The target is the D-alanyl carrier protein from Bacillota.

Target sequence: MLKMEEKILDLLEEICEDDIIREERDMDLFEEDILDSLGFAELLTRIEEETGVIISPSEVVRDDINTVNKILELVKSKKQG

Starting antibody Fv, numbered sequentially along each chain: VH: QVQLQESGPGLVKPSETLSLTCTVSGFRKSTIPPHWVRQAPGKGLEWLGVIMKRGTTFYNTPFTSRLTISVDTSKNQFSLKLSSVTAADTAVYYCARSFRAGLDHWGQGTLVTVSS VL: EIVLTQSPDFQSVTPKEKVTITCRASQSVENLVHWYQQKPDQSPKLLIKHASVLESGIPSRFSGSGSGTDFTLTINSLEAEDAATYYCQQDYSDADTFGQGTKLEIK

Computed backbone of the complex, before any changes:
Amino acid sequence: MLKMEEKILDLLEEICEDDIIREERDMDLFEEDILDSLGFAELLTRIEEETGVIISPSEVVRDDINTVNKILELVKSKKQG
Amino acid sequence: QVQLQESGPGLVKPSETLSLTCTVSGFRKSTIPPHWVRQAPGKGLEWLGVIMKRGTTFYNTPFTSRLTISVDTSKNQFSLKLSSVTAADTAVYYCARSFRAGLDHWGQGTLVTVSS
Amino acid sequence: EIVLTQSPDFQSVTPKEKVTITCRASQSVENLVHWYQQKPDQSPKLLIKHASVLESGIPSRFSGSGSGTDFTLTINSLEAEDAATYYCQQDYSDADTFGQGTKLEIK
């Protein structure tokens, strides 16, 4: 699971173009304009491509995925079950 | 066109350190570090480890005390060091990278023989 | 450590026949299994990613299936050039592992 998390952190840094996402894991990415709707859609596609985890945009609300830690926990929960 | 090339000494003495370099050419994306995989003569593939973009390493459990994987991003060069080698470490060593999923690009491999 | 066990270790096959190779994981790896072909004196080549997704440029006679612990590589109409050793790999855990390999030879 740690390698999976590192993959997601790399993706977030690439898509957000900012390494603050590695340090401020509980920062609201949308309120801080670090991640927008287009970037989030790209993130979900890349998560599927790199990890096999499918997260439908229709199955989540913003408060469930608005921080790095919440995104990591969602992916982890999908892998476990 | 992406190419990976392993290089280093083909002969290493027992108890010494095996040291290899993976050089990446033809890439316009230099940020995807390779994995290292080896194959003893007549045997199967054995994953050794990977270094992530920001330097975090993951090693196969038997190698955690002997293996160091590192990167020189200024040169697009990735290094493998395996200490305290024995004849059991004789193998073809590959670097390989994963762009999205699976190891989709492989070097040609380099044979390293551990012998007195 | 997640152990991948392939079956069979070796198979001698007739051209145009269907070939099935299996890979069983010691614990669930979901769909994070990839398949490789290795011909003598060559580097491995990715065939299938995520259990069932064909890599670009790979002939459609190759297919993969499975999830959890049981995975299958199928060659629907074997060609002479398919004589090779085949490996499954998982990257679900922090340390990747490969199966022991399945060697296919042409009769």

All structures and effects on binding here are computed predictions, untested by experiment.

## Candidate 1

Heavy R54 forms salt bridges with target E13 and D19 and rests against the similarly charged R22. What does heavy R54P do to binding?

Result: It is predicted to impair it. The model cannot place this candidate reliably, but proline gives up the long polar side chain and may also distort the loop.

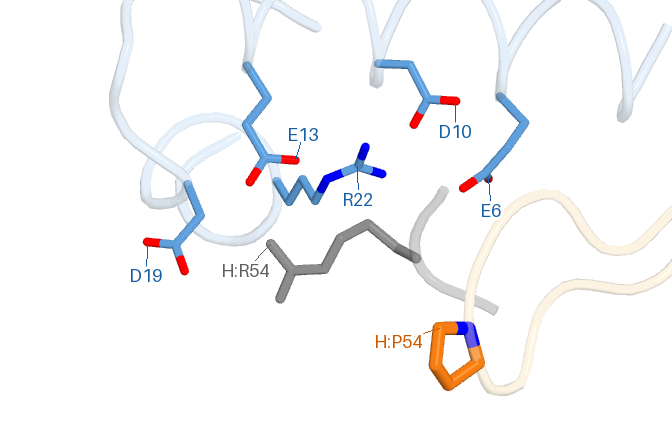
Heavy R54P overlaid on the earlier pose, with the old side chain gray, the new one orange, and target residues including E13, D19 and R22 blue. Each close-up shows one of several predicted models, with close polar atoms joined by dashes; the text goes by what most predictions agree on, which may be fewer bonds.

## Candidate 2

Heavy R54Q removes the charge facing target E13 and D19, while light D96S replaces an aspartate paired with target K3. Is binding tighter or looser?

Result: Looser, by prediction. The new contacts are uncertain. Losing charge pairs is a plausible cause, though neither edit can be blamed separately.

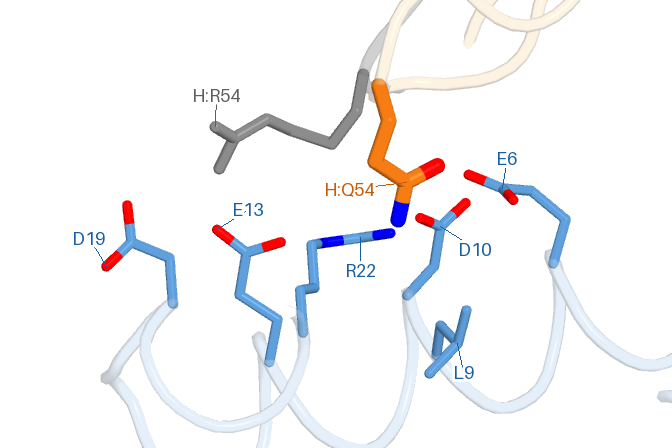
Heavy R54Q overlaid on the earlier pose, near target E13, D19 and R22.

## Candidate 3

Heavy R54Y puts an aromatic ring in place of the arginine touching target E13, D19 and R22. How would you characterise the outcome?

Result: Impaired binding in the model. No dependable pose emerges, but a rigid ring may fit this charged helical surface poorly.

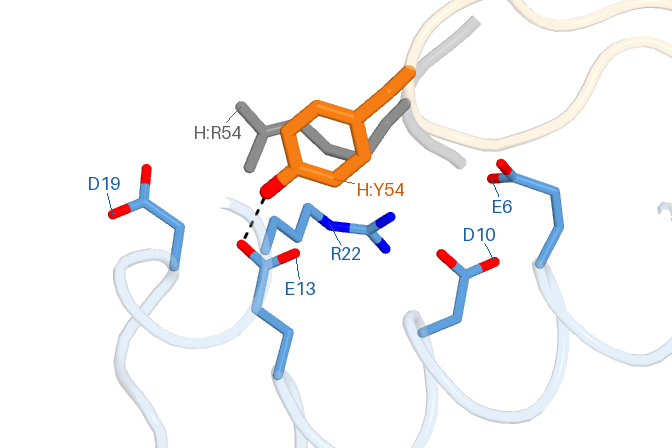
Heavy R54Y beside target E13, D19 and R22.

## Candidate 4

Heavy M52 lies against target E6 and K7, and light E30 forms a salt bridge with target K79. Is there any benefit from heavy M52H with light E30D?

Result: None; the pair is a predicted liability, and the starting design remains the current lead. Without a trustworthy structure, the cause is unresolved.

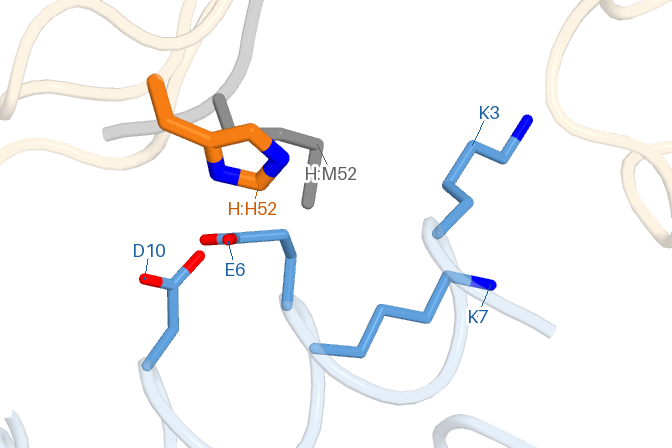
Heavy M52H with target K3, E6, K7 and D10.

## Candidate 5

Heavy S98, in CDR-H3, has no lasting contact with the target. What consequence does heavy S98E have?

Result: Predicted binding becomes stronger, and the edit joins the current lead. Glutamate forms a salt bridge with target K7, probably because it has the reach and charge that serine lacks.

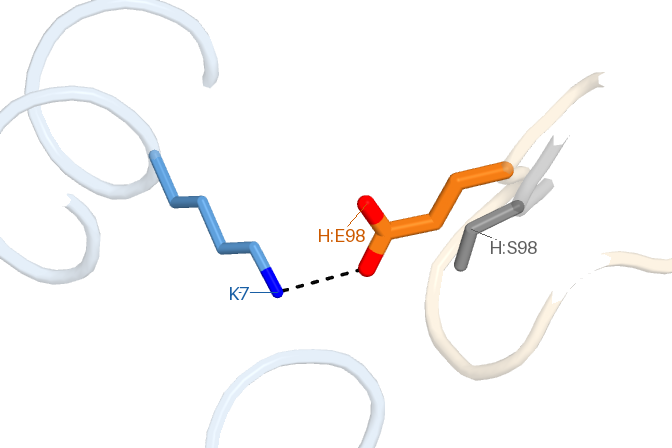
Heavy S98E and target K7.

## Candidate 6

Heavy F58, in CDR-H2, sits against target L2, K3 and E6. In brief, how does heavy F58L affect binding?

Result: It greatly impairs predicted binding. The pose is uncertain, but leucine is also hydrophobic, which suggests that the ring's size or flat shape matters.

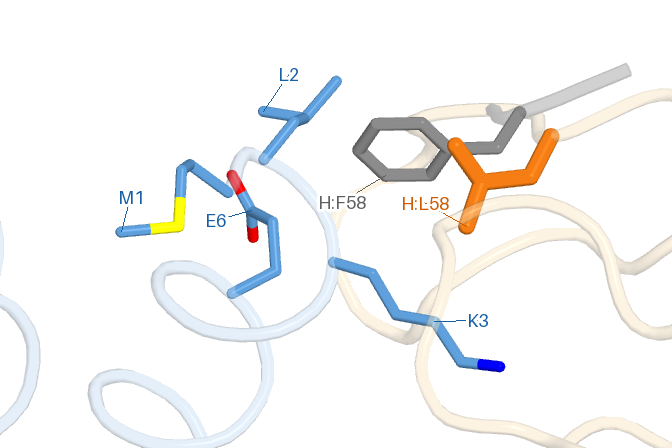
Heavy F58L near target M1, L2, K3 and E6.

## Candidate 7

Heavy R100 touches target R46, E49 and E50, forming a salt bridge with E49. Light H50 also meets target E49 and E50. Is binding tighter or looser after heavy R100Q with light H50Y?

Result: Looser, the model predicts, without settling on a pose. Either the lost charge or the bulkier ring could be responsible.

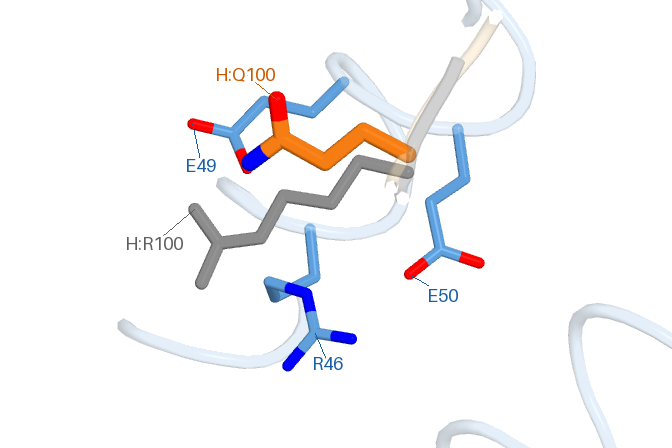
Heavy R100Q overlaid on the earlier pose, beside target R46, E49 and E50.

## Candidate 8

Heavy P33, in CDR-H1, does not consistently touch the target. What outcome would you expect from heavy P33Y?

Result: Greatly improved binding is predicted, and the edit is kept. Tyrosine lies against target K7 and D10 and hydrogen-bonds to D10, apparently filling unused space.

Nearby, heavy T31 gains a hydrogen bond to target E14, and heavy M52 shifts from target K7 to K3. Light D91 loses its salt bridge with target K7.

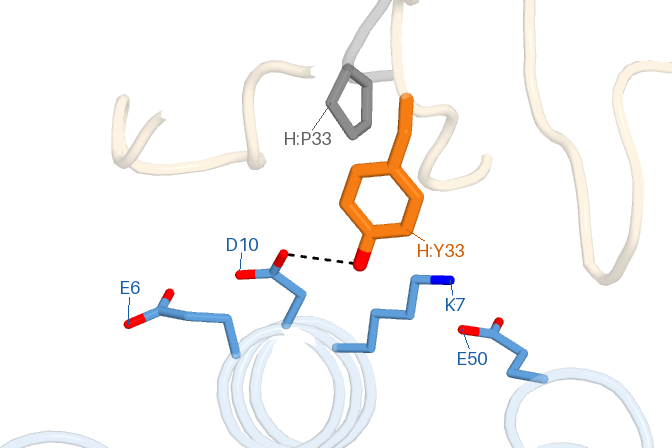
Heavy P33Y among target E6, K7, D10 and E50.

## Candidate 9

Heavy E98 pairs its charge with target K7. Does heavy E98Y bring any benefit?

Result: None; it is a large predicted liability. Tyrosine touches and hydrogen-bonds to target K7, but that seems a poor substitute for a salt bridge. Light E30 also loses contact with target K79, and light D94 loses its hydrogen bond to the backbone of target L2.

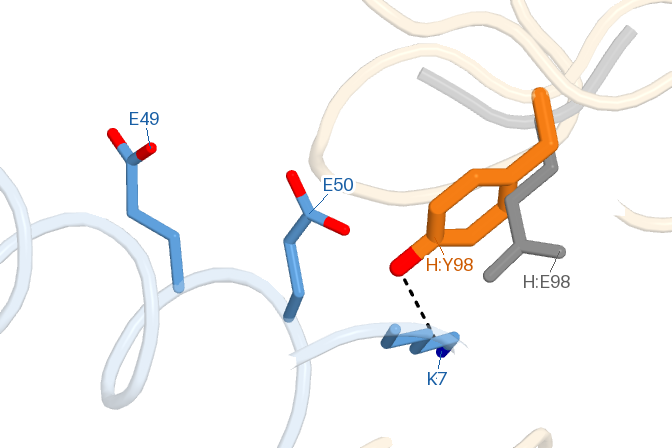
Heavy E98Y with target K7, E49 and E50.

## Candidate 10

Light L32 rests on target T51, and light D96 forms a salt bridge with target K3. What follows from light L32D with light D96Q?

Result: Modelled binding becomes stronger, and both edits enter the current lead. Light D32 takes over the salt bridge to target K79 from light E30, while light Q96 only grazes target K3. The new charge pair may drive the gain, but the edits are not tested apart.

Heavy V50 now meets target K3. Heavy K53 pairs with target E13 and nears R22, losing a backbone hydrogen bond to D10, and heavy T31 loses its bond to target E14.

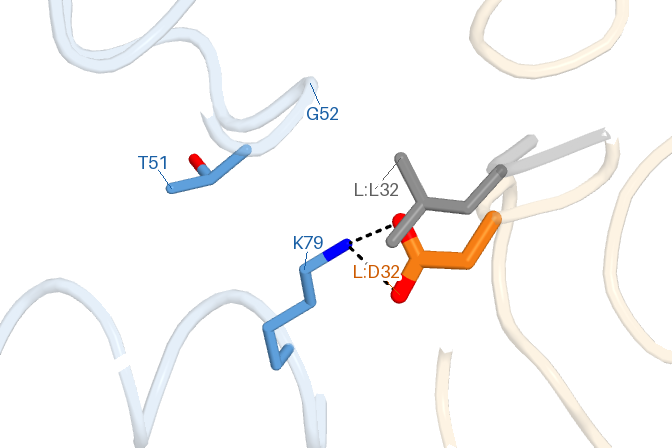
Light L32D near target T51, G52 and K79.

## Candidate 11

In the current lead, heavy F58 covers target L2 and K3. What does heavy F58Q do to binding?

Result: It severely impairs it in the model. Glutamine hardly reaches either residue, again suggesting a need for the ring's broad surface. Light D91 gains a salt bridge with target K3, but heavy V50, heavy K53 and light D94 lose interactions with target K3, E13 and M1, respectively.

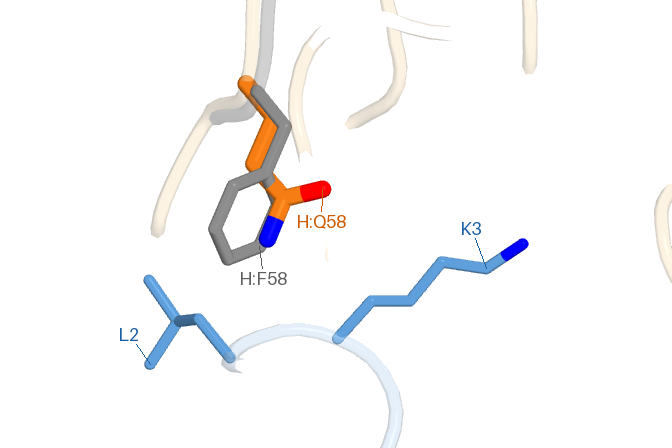
Heavy F58Q beside target L2 and K3.

## Candidate 12

Heavy A101, in CDR-H3, just brushes target E49 and E50. Does heavy A101S make binding tighter or looser?

Result: Much looser, by prediction. Serine presses against target E50, and heavy E98 now lies near that same acid. Hydrogen bonds from heavy R100 to target K7 and from light N31 to target G52 disappear. Even a small hydroxyl may shift the loop enough to bring like charges together.

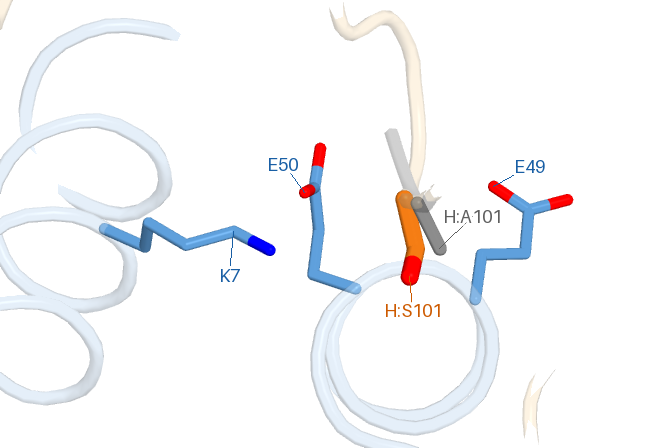
Heavy A101S with target K7, E49 and E50.

## Candidate 13

Light D94, in CDR-L3, hydrogen-bonds to the backbone of target M1, L2 and K3 and leans on L2. How would you describe binding after light D94E?

Result: Impaired, according to the model. Glutamate still touches target L2 but loses the backbone bonds, and heavy K53 loses a salt bridge with target E13. The charge is unchanged, so the extra length probably misplaces the carboxylate.

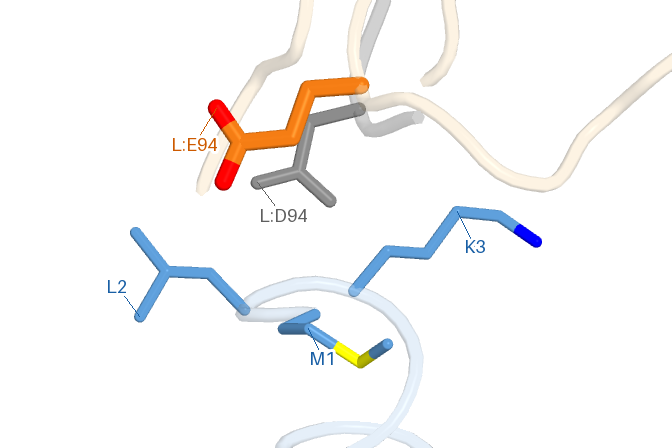
Light D94E at target M1, L2 and K3.

## Candidate 14

Light E30, in CDR-L1, touches target K79, now without a salt bridge. Is there any benefit from light E30S?

Result: Yes, a predicted benefit, and the edit is carried forward. Serine makes little contact with target K79, while light D32 settles against that lysine. Removing a neighbouring acid may ease crowding or repulsion.

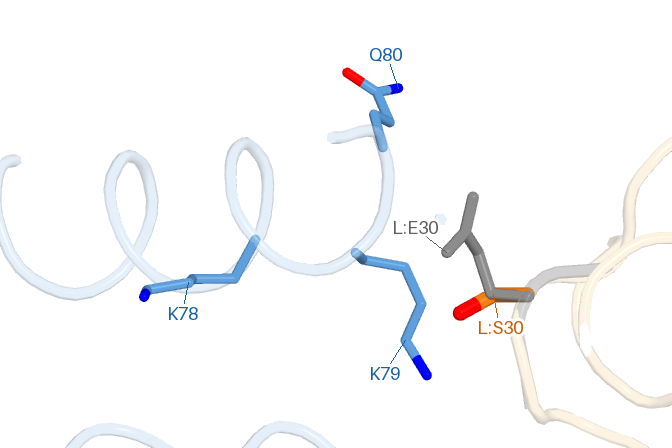
Light E30S near target K78, K79 and Q80.

## Candidate 15

Heavy K53 rests on target D10, heavy R54 pairs with target E13 and D19, and both lie near the positive target R22. What consequence do heavy K53H and heavy R54H have together?

Result: Predicted binding is about unchanged, so the current lead stays. Heavy H53 scarcely meets target D10, while heavy H54 hydrogen-bonds to target E13 and R22. Heavy T56 loses contact with target E6. The new bonds and reduced repulsion may offset the lost salt bridges.

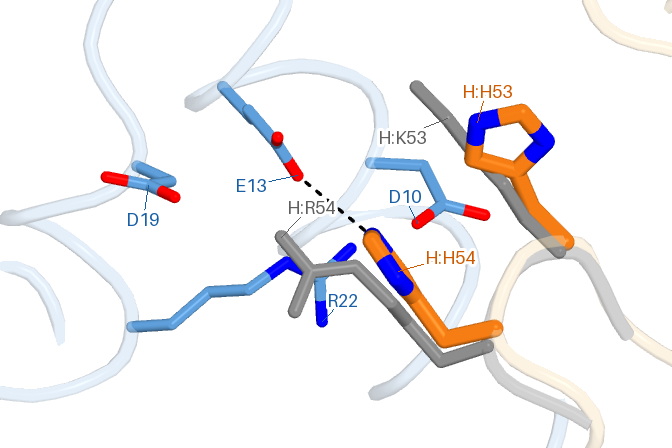
Heavy K53H and R54H with target D10, E13, D19 and R22.

## What the target wants

The best design carries heavy P33Y and S98E with light E30S, L32D and D96Q. It is predicted to bind far better than the start.

Final sequence: VH: QVQLQESGPGLVKPSETLSLTCTVSGFRKSTIYPHWVRQAPGKGLEWLGVIMKRGTTFYNTPFTSRLTISVDTSKNQFSLKLSSVTAADTAVYYCAREFRAGLDHWGQGTLVTVSS VL: EIVLTQSPDFQSVTPKEKVTITCRASQSVSNDVHWYQQKPDQSPKLLIKHASVLESGIPSRFSGSGSGTDFTLTINSLEAEDAATYYCQQDYSDAQTFGQGTKLEIK

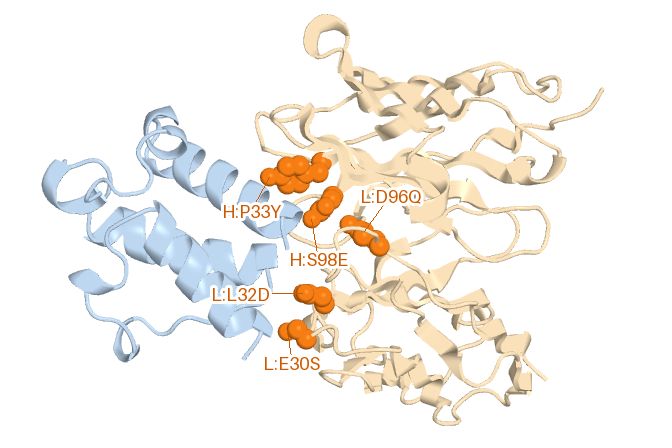
The final complex, with the target pale blue, the binder pale orange, and side chains that differ from the start as orange spheres.

The predictions favor well-placed acids facing the target's lysines: heavy E98 for K3 and K7, and light D32 for K79. With that aspartate present, a small neutral residue suits light 30 better than glutamate. Light 94 does better with aspartate, whose length fits the target's N-terminal backbone.

They also favor aromatic rings along the target's first helix, with heavy F58 on L2 and K3 and heavy Y33 on K7 and D10. Arginines meet the acidic patches: heavy R54 at target E13 and D19, and heavy R100 at target E49. Histidines at heavy 53 and 54 together do about as well, however, and the contribution of heavy R100 is never isolated.

The changes to avoid, on these predictions, are removing the ring at heavy 58, giving up the acid at heavy 98, lengthening light D94, and putting proline or tyrosine at heavy 54. Heavy 101 is best left as alanine, despite how little of the target it touches.